# Shaping a nanobody against ribosomal protein eL30

The target is large ribosomal subunit protein eL30 from Methanomicrobia: MTKAKRVEYADVNRELQKVISDGKVVLGARETKKALRRRDAKLVIHASNCPQSLKYEIKELCEEAGVPIHEYHANSIELGLACGKPYSVASLCVLDTGGTDILRVLASSKVSGSGSDER

The starting binder is a nanobody: QVQLQESGGGLVEAGGSLRLSCLGSGLTDEIQAYGWFRQAPGKEREFVASIILSSGSRNYADSVKGRFTISRDNAKNTVYLQMSSLKPEDTAVYYCAGALEGKGPVWGQGTQVTVSS

Folding the sequences together gives this model.
């Protein structure tokens, strides 16, 4: 079986860096929830080790706002570094993609561990 | 406590190379990842490169891909940034950072890199 359409982690990290530079991103759970309630959010990303209670809360807000949500392939330290921060980031919210391909790149990706759990 | 000290900065002509070092001391076994960051005059500090110690996974800013390489000494206490094909826009103070689970990051004091044309 071929895996011809898997998104490379390097591509995700590259687009995330572009969004940080050229777009508008808020980091952290509080800012993410605030942006979702204001209807400012375009996309939510959470780390693989994001606490389950936070994931549930953000998922409900995303469904209400019609905002896509993506699980990052690595933990919160790695997500923080991908955002150019040396601290843990459990959740973040994109407010403006800045003309980057972040939404398209993530839409073509498959969350291997999470994506197999049909709920 | 953990302390980081950068070295290896200096003046170099465009197209040249430099190797920065980040020497850790103290409880360095608690560091899970290292990063290099830089701050040019009048600009905010920006990400350059990172390495995750457990996996060896590396990440780079687009502006330095193909020109810079982050690496770690097998002796565990030194992280390097090999910079090549340097450009004037690479001029900045370069900082080493250590990521610690459950704690704020540790920063070095910085080393100046100046690239002349």
């Amino acid at each position: 079986m071929t895996k011809a359409k898997r998104v490379e982690y390097a591509d995700v990290n590259r687009e995330l860096q572009k969004v940080i530079s050229d777009g508008k991103v808020v980091l952290g759970a509080r800012e993410t929830k605030k942006a979702l309630r204001r209807r400012d959010a375009k996309l939510v990303i959470h780390a693989s080790n994001c606490p389950q209670s936070l994931k549930y809360e953000i998922k409900e807000l995303c469904e209400e706002a019609g905002v896509p949500i993506h699980e990052y392939h690595a933990n919160s330290i790695e997500l923080g570094l991908a955002c150019g921060k040396p601290y843990s980031v459990a959740s973040l919210c994109v407010l403006d993609t800045g003309g980057t391909d972040i939404l398209r790149v993530l839409a073509s990706s498959k969350v291997s561990g999470s994506g197999s759990d049909e709920r | 406590q953990v302390q980081l000290q950068e070295s290896g900065g200096g003046l170099v002509e465009a197209g040249g190379s430099l190797r920065l070092s980040c020497l850790g001391s103290g409880l360095t076994d608690e560091i899970q990842a290292y990063g290099w960051f830089r701050q040019a005059p009048g600009k905010e500090r920006e990400f350059v490169a990172s390495i995750i110690l457990s996996s060896g996974s590396r990440n780079y800013a687009d502006s330095v891909k193909g020109r810079f390489t982050i690496s770690r000494d097998n002796a565990k206490n030194t992280v390097y940034l090999q910079m090549s094909s340097l450009k004037p826009e690479d001029t900045a103070v370069y900082y080493c950072a250590g990521a610690l689970e459950g704690k704020g990051p540790v920063w070095g004091q910085g080393t100046q890199v100046t690239v002349s044309s």

The site combines helical target residues, including N13, R14, Q17, I77, E78 and L81, with a loop running from G84 to S88. At the start, the binder's framework residues F37, F47 and W107 rest against that loop, and its D62 forms a salt bridge with target R14. Its three variable loops, CDR1 to CDR3, supply further contacts. Numbering is sequential along each chain and follows no antibody scheme.

All structures and binding effects here are computed predictions, and none has been measured. Each variant is built from and compared with the incumbent, the best design so far.

## 1. What do Q32I and N59S do together?

Binder Q32 in CDR1 lies against target I77, while N59 in CDR2 meets target N13. Replacing both is predicted to diminish binding, so the starting design stays. The variant cannot be placed reliably on the target. Serine may be too short to reach N13, or branched isoleucine may fit poorly.

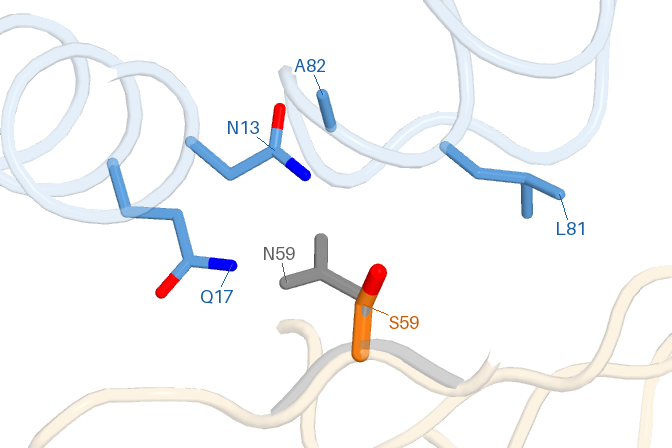
N59S is overlaid on the earlier design's pose near target N13, Q17, L81 and A82, with the old side chain gray, the new one orange and target residues blue. Each close-up shows one of several predicted models, with close polar atoms joined by dashes; only those that persist from model to model count as bonds in the text.

## 2. How do Q32W and E101W fare?

Both binder positions face target I77: Q32 rests on it, and E101 in CDR3 grazes it. The two tryptophans are predicted to diminish binding sharply and are dropped. No dependable pose emerges, though two bulky rings could plausibly crowd this spot.

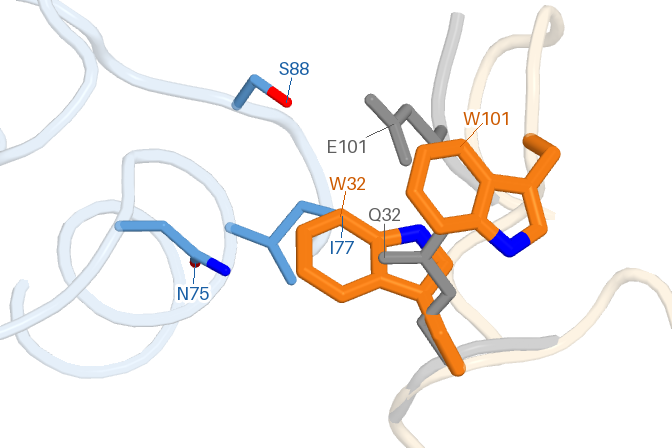
Q32W and E101W are overlaid on the earlier design's pose beside target N75, I77 and S88.

## 3. What about Q32V with N59S?

This variant returns to the binder residues touching target I77 and N13, now with valine at 32. Predicted binding diminishes, and the starting design remains the incumbent. The pose is again uncertain. This variant and the first share both N59S and a branched residue at 32, so either feature could be responsible.

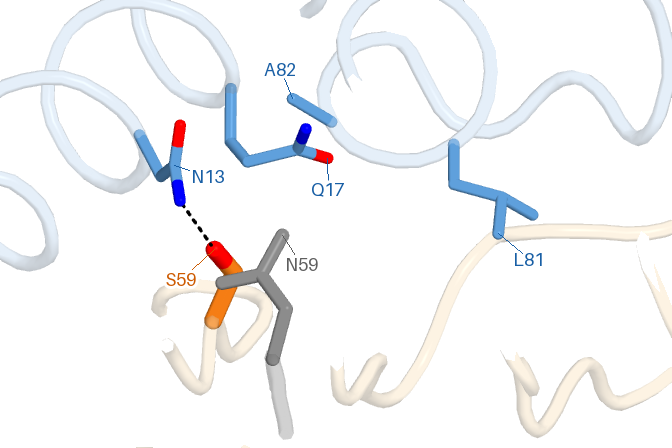
N59S is shown with target N13, Q17, L81 and A82.

## 4. What follows from A33G and S54D?

A33 in CDR1 only brushes target I77 and L81, and S54 in CDR2 has no lasting target contact. The pair is predicted to boost binding, making this variant the incumbent.

The replaced positions touch the target much as before. Elsewhere, binder I52 gains contact with target L81, and binder A99 with target I77 and P86. Removing the methyl group at 33 may let nearby residues settle closer, although a contribution from S54D cannot be excluded.

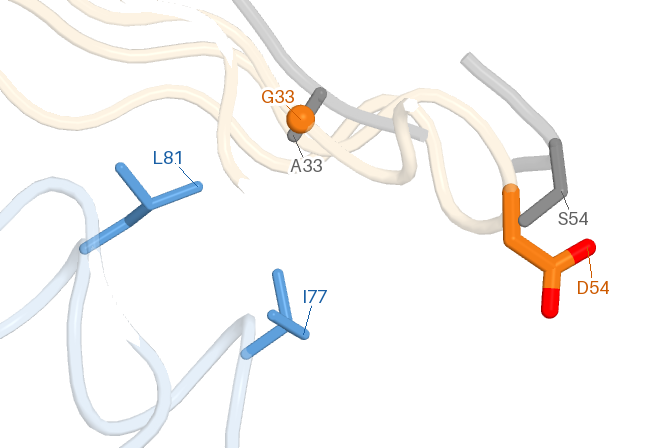
A33G and S54D are shown with target I77 and L81.

## 5. What does P105E change?

P105 in CDR3 sits against target P86, one proline ring on another. Glutamate here is predicted to diminish binding, so proline stays. The model gives no trustworthy pose, but a flexible, charged side chain probably makes a poor partner for a nonpolar ring.

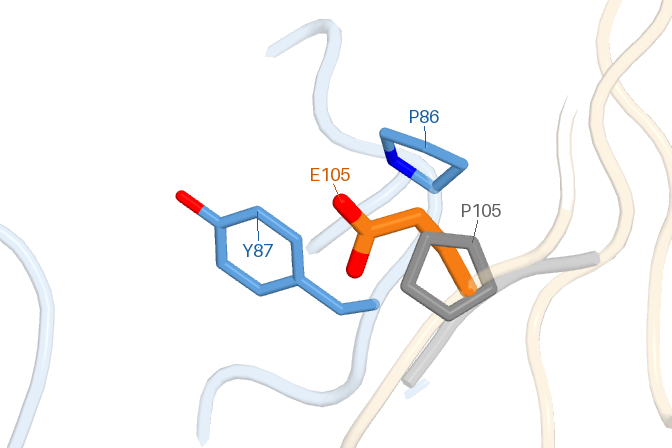
P105E appears beside target P86 and Y87.

## 6. How does CDR3 respond to G102Y and P105W?

Binder G102 lightly touches target S88, and binder P105 leans on target P86. These aromatic replacements are predicted to diminish binding greatly, and neither is kept. Their contacts cannot be assigned with confidence. Glycine and proline both have unusual backbone preferences, so losing them may reshape the loop as well as adding bulk.

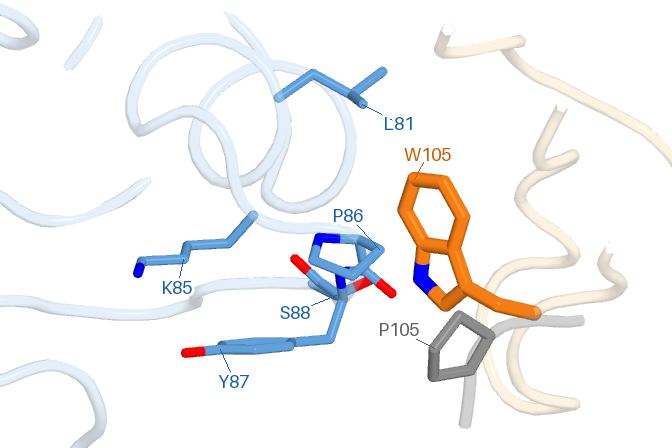
P105W is shown among target L81, K85, P86, Y87 and S88.

## 7. What happens with A99W?

A99 in CDR3 contacts both I77 and P86 on the target. With tryptophan there, predicted binding diminishes steeply, and the incumbent holds. No convincing pose is found. A likely explanation is that the space between these target residues cannot hold a double ring.

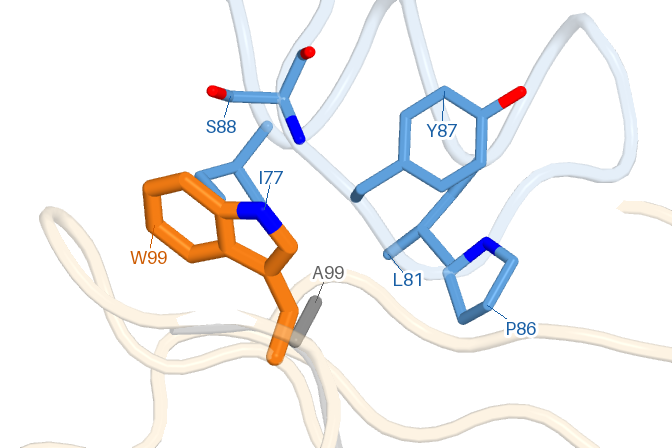
A99W is overlaid on the earlier design's pose among target I77, L81, P86, Y87 and S88.

## 8. What is the effect of S50A?

S50 in CDR2 lies against target L81, and alanine removes only its hydroxyl group. The replacement is predicted to diminish binding and is set aside. A50 still touches L81, so the contacts do not explain the loss.

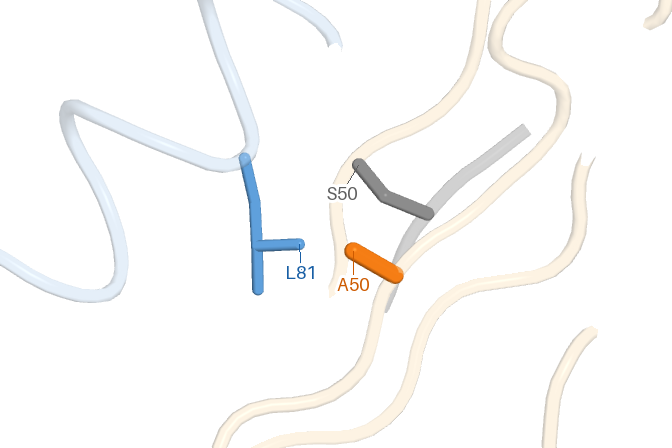
S50A appears next to target L81.

## 9. Where does E101Y lead?

In the incumbent, E101 of CDR3 skims target N49, S76 and I77. Tyrosine leaves predicted binding about the same, so glutamate is retained. The new side chain does settle against target I77, suggesting that extra contact at this position need not bring a net gain.

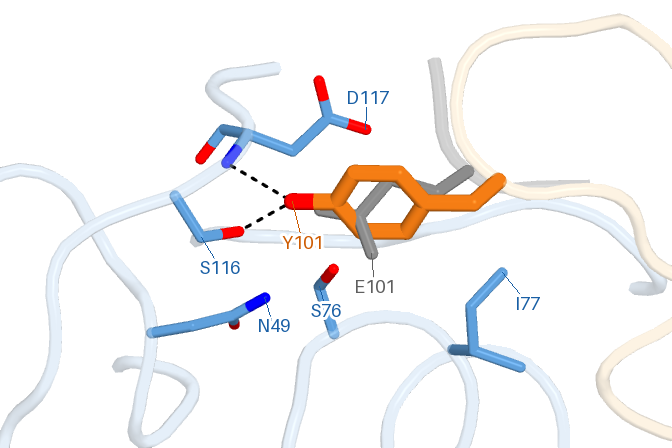
E101Y is shown with target N49, S76, I77, S116 and D117.

## 10. What comes of S55R and P105V?

S55 in CDR2 makes a hydrogen bond to target E78, while binder P105 meets target P86. Together the replacements are predicted to diminish binding severely, and both are discarded.

Arginine could in principle pair with E78, but there is no reliable pose to show it. Every variant lacking binder P105 has lost ground, which casts suspicion on P105V, though losing the serine's hydrogen bond may also matter.

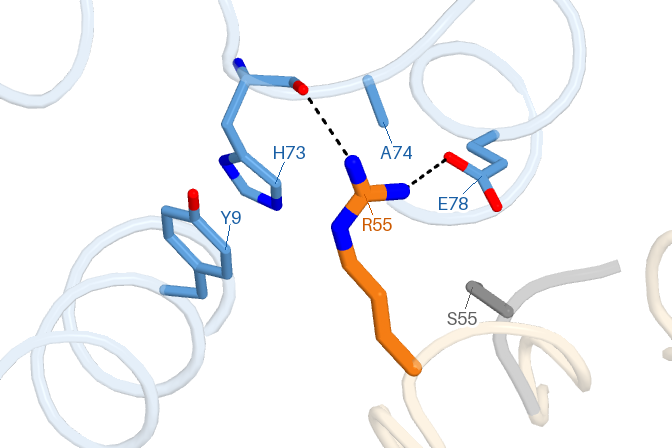
S55R is shown near target Y9, H73, A74 and E78.

## 11. What happens with A99V?

Binder A99 touches target I77 and P86, and valine adds two methyl groups to it. This single replacement is predicted to boost binding and joins the incumbent.

V99 keeps both contacts and also reaches target L81 and Y87. It appears to fill a hydrophobic hollow that alanine leaves partly empty and tryptophan would overfill. The wider interface adjusts too: binder Y60 gains a backbone hydrogen bond to target Q17. Meanwhile, binder I52 and A97 lose their packing against target L81 and P86, respectively, and binder N59 loses a hydrogen bond to target N13.

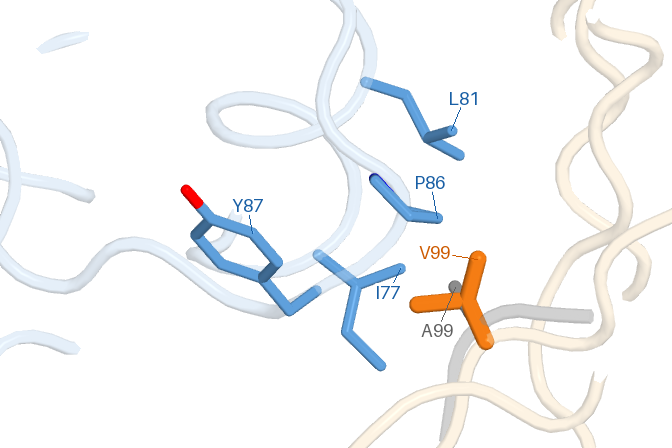
A99V is shown among target I77, L81, P86 and Y87.

## 12. How does CDR1 respond to D29S and Q32K?

Binder D29 has no consistent target partner, and binder Q32 rests on target I77. Predicted binding is essentially unchanged, and the incumbent stays. S29 likewise finds no partner, while K32 preserves the I77 contact. Lysine's long, unbranched chain may stand in for glutamine's in a way that the branched or bulky residues tried earlier could not, though none was tested alone.

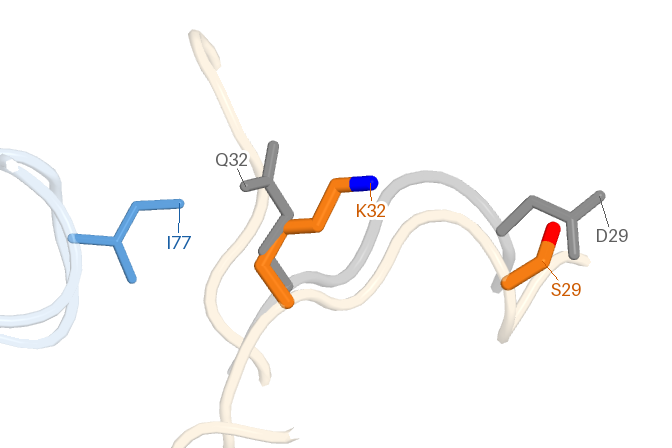
Q32K and D29S are shown with target I77.

## 13. What does S57Y do?

S57 in CDR2 forms a hydrogen bond with target E78. Tyrosine is predicted to diminish binding, so it is not adopted. Y57 lies against target N13 and no longer bonds to E78. The new contact apparently fails to make up for the lost polar interaction.

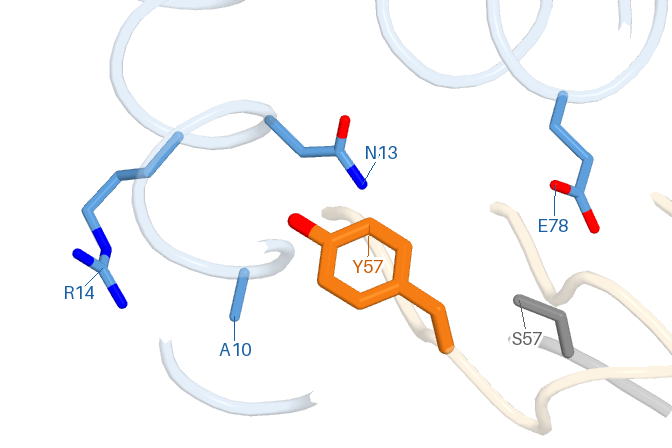
S57Y appears with target A10, N13, R14 and E78.

## 14. How do R58T and L100F fare?

R58 in CDR2 makes no persistent target contact, and L100 in CDR3 just grazes target I77. A boost in binding is predicted, and both replacements are carried forward.

T58 still has no steady partner, and F100 touches I77 only lightly. Elsewhere, binder D62 gains a backbone hydrogen bond to target Q17, while binder Q32 loses its packing against target I77. A small shift in pose is possible, but the contacts offer no clear explanation.

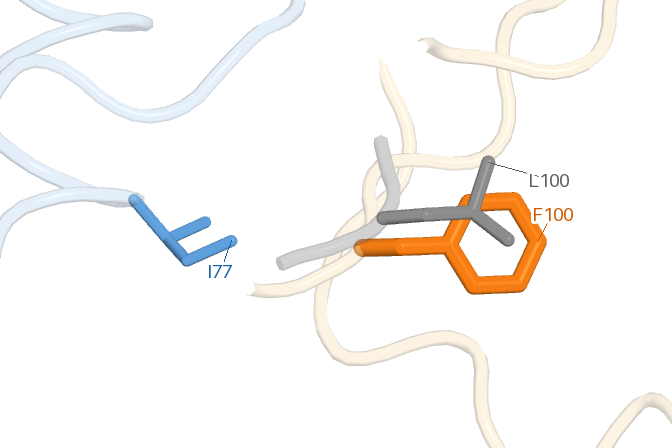
L100F is shown beside target I77.

## 15. What follows from L53V and S57R?

Within CDR2, L53 has no regular contact with the target, while S57 hydrogen-bonds to target E78. This variant is predicted to boost binding and becomes the incumbent.

R57 lies along E78 and forms a salt bridge with it, and binder Q32 regains its contact with target I77. V53 remains without a partner. Charge pairing is the likeliest reason for the gain, since arginine complements the acidic residue that tyrosine left behind. An indirect effect of L53V is also possible.

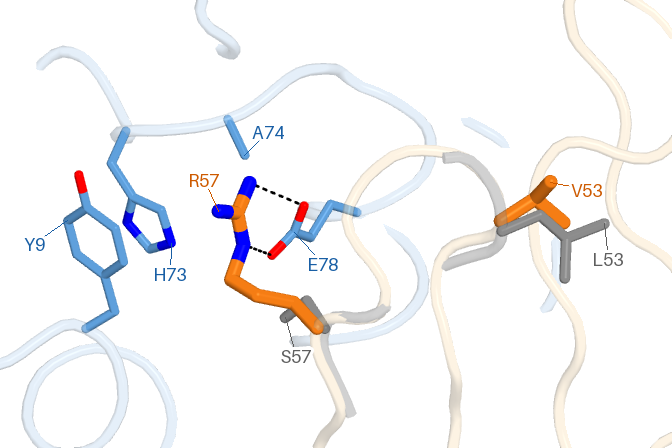
S57R and L53V are shown with target Y9, H73, A74 and E78.

## 16. What do R57S and F100Y do together?

Binder R57 holds the salt bridge to target E78, and binder F100 brushes target I77. The pair is predicted to diminish binding, leaving the incumbent in place.

S57 makes only glancing contact with E78, and Y100 merely skims target I77 and S88. The result supports a role for the salt bridge, although the accompanying F100Y prevents a clean test.

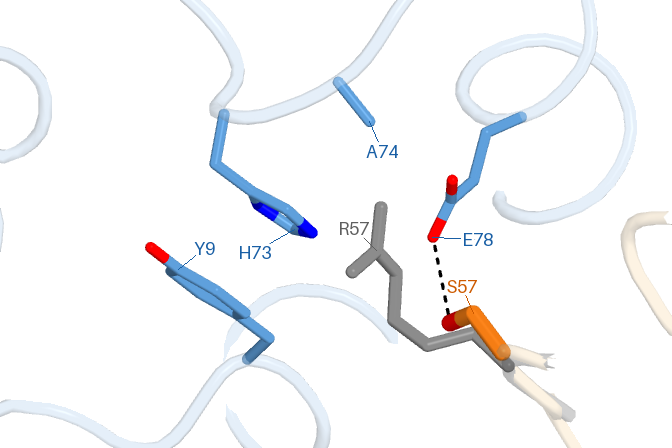
R57S is shown near target Y9, H73, A74 and E78.

## The final design and what eL30 wants

The best design overall comes from variant 15. It carries A33G, L53V, S54D, S57R, R58T, A99V and L100F, which together are predicted to boost binding greatly over the start, and its interface is modelled with confidence.

Its sequence is: QVQLQESGGGLVEAGGSLRLSCLGSGLTDEIQGYGWFRQAPGKEREFVASIIVDSGRTNYADSVKGRFTISRDNAKNTVYLQMSSLKPEDTAVYYCAGVFEGKGPVWGQGTQVTVSS

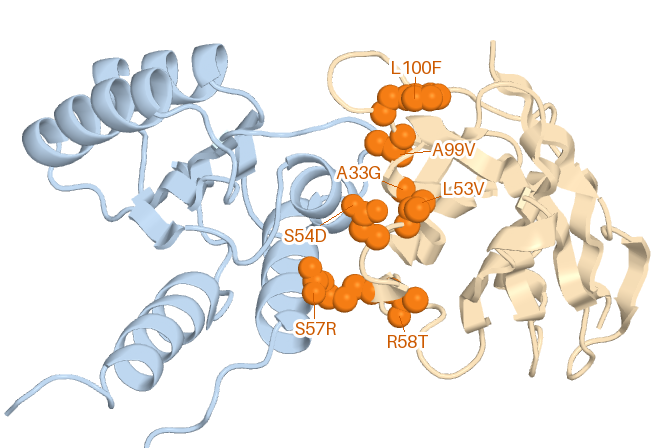
The final complex is shown with the target pale blue, the binder pale orange and side chains that differ from the start as orange spheres.

The predictions favor a compact hydrophobic side chain at binder position 99, where valine contacts target I77, L81, P86 and Y87. This is the only gain traced to a single replacement. They also favor a long, positively charged residue at binder position 57 to pair with target E78, although that evidence comes from double replacements.

Around these, the target's loop is met by rings: binder F37, P105 and W107 gather on target P86, and binder F47 covers target G84. Binder Q32, S50, I52 and N59 touch target I77, L81, E78 and N13, respectively. Binder Y60 and D62 add backbone hydrogen bonds to target Q17. The predictions support keeping proline at binder position 105, serine at 50 and probably a long, unbranched side chain at 32. The pairs A33G with S54D and R58T with L100F are also favored, despite making little direct contact.

Bulk at established contacts is the main thing to avoid. Tryptophan at binder position 99 and tyrosine at 57 each diminish predicted binding, as do pairs that put tryptophan at 32 or 105. Aromatic rings are tolerated at the lightly touching positions 100 and 101, but within the interface the predictions favor side chains matched to the available space and charge.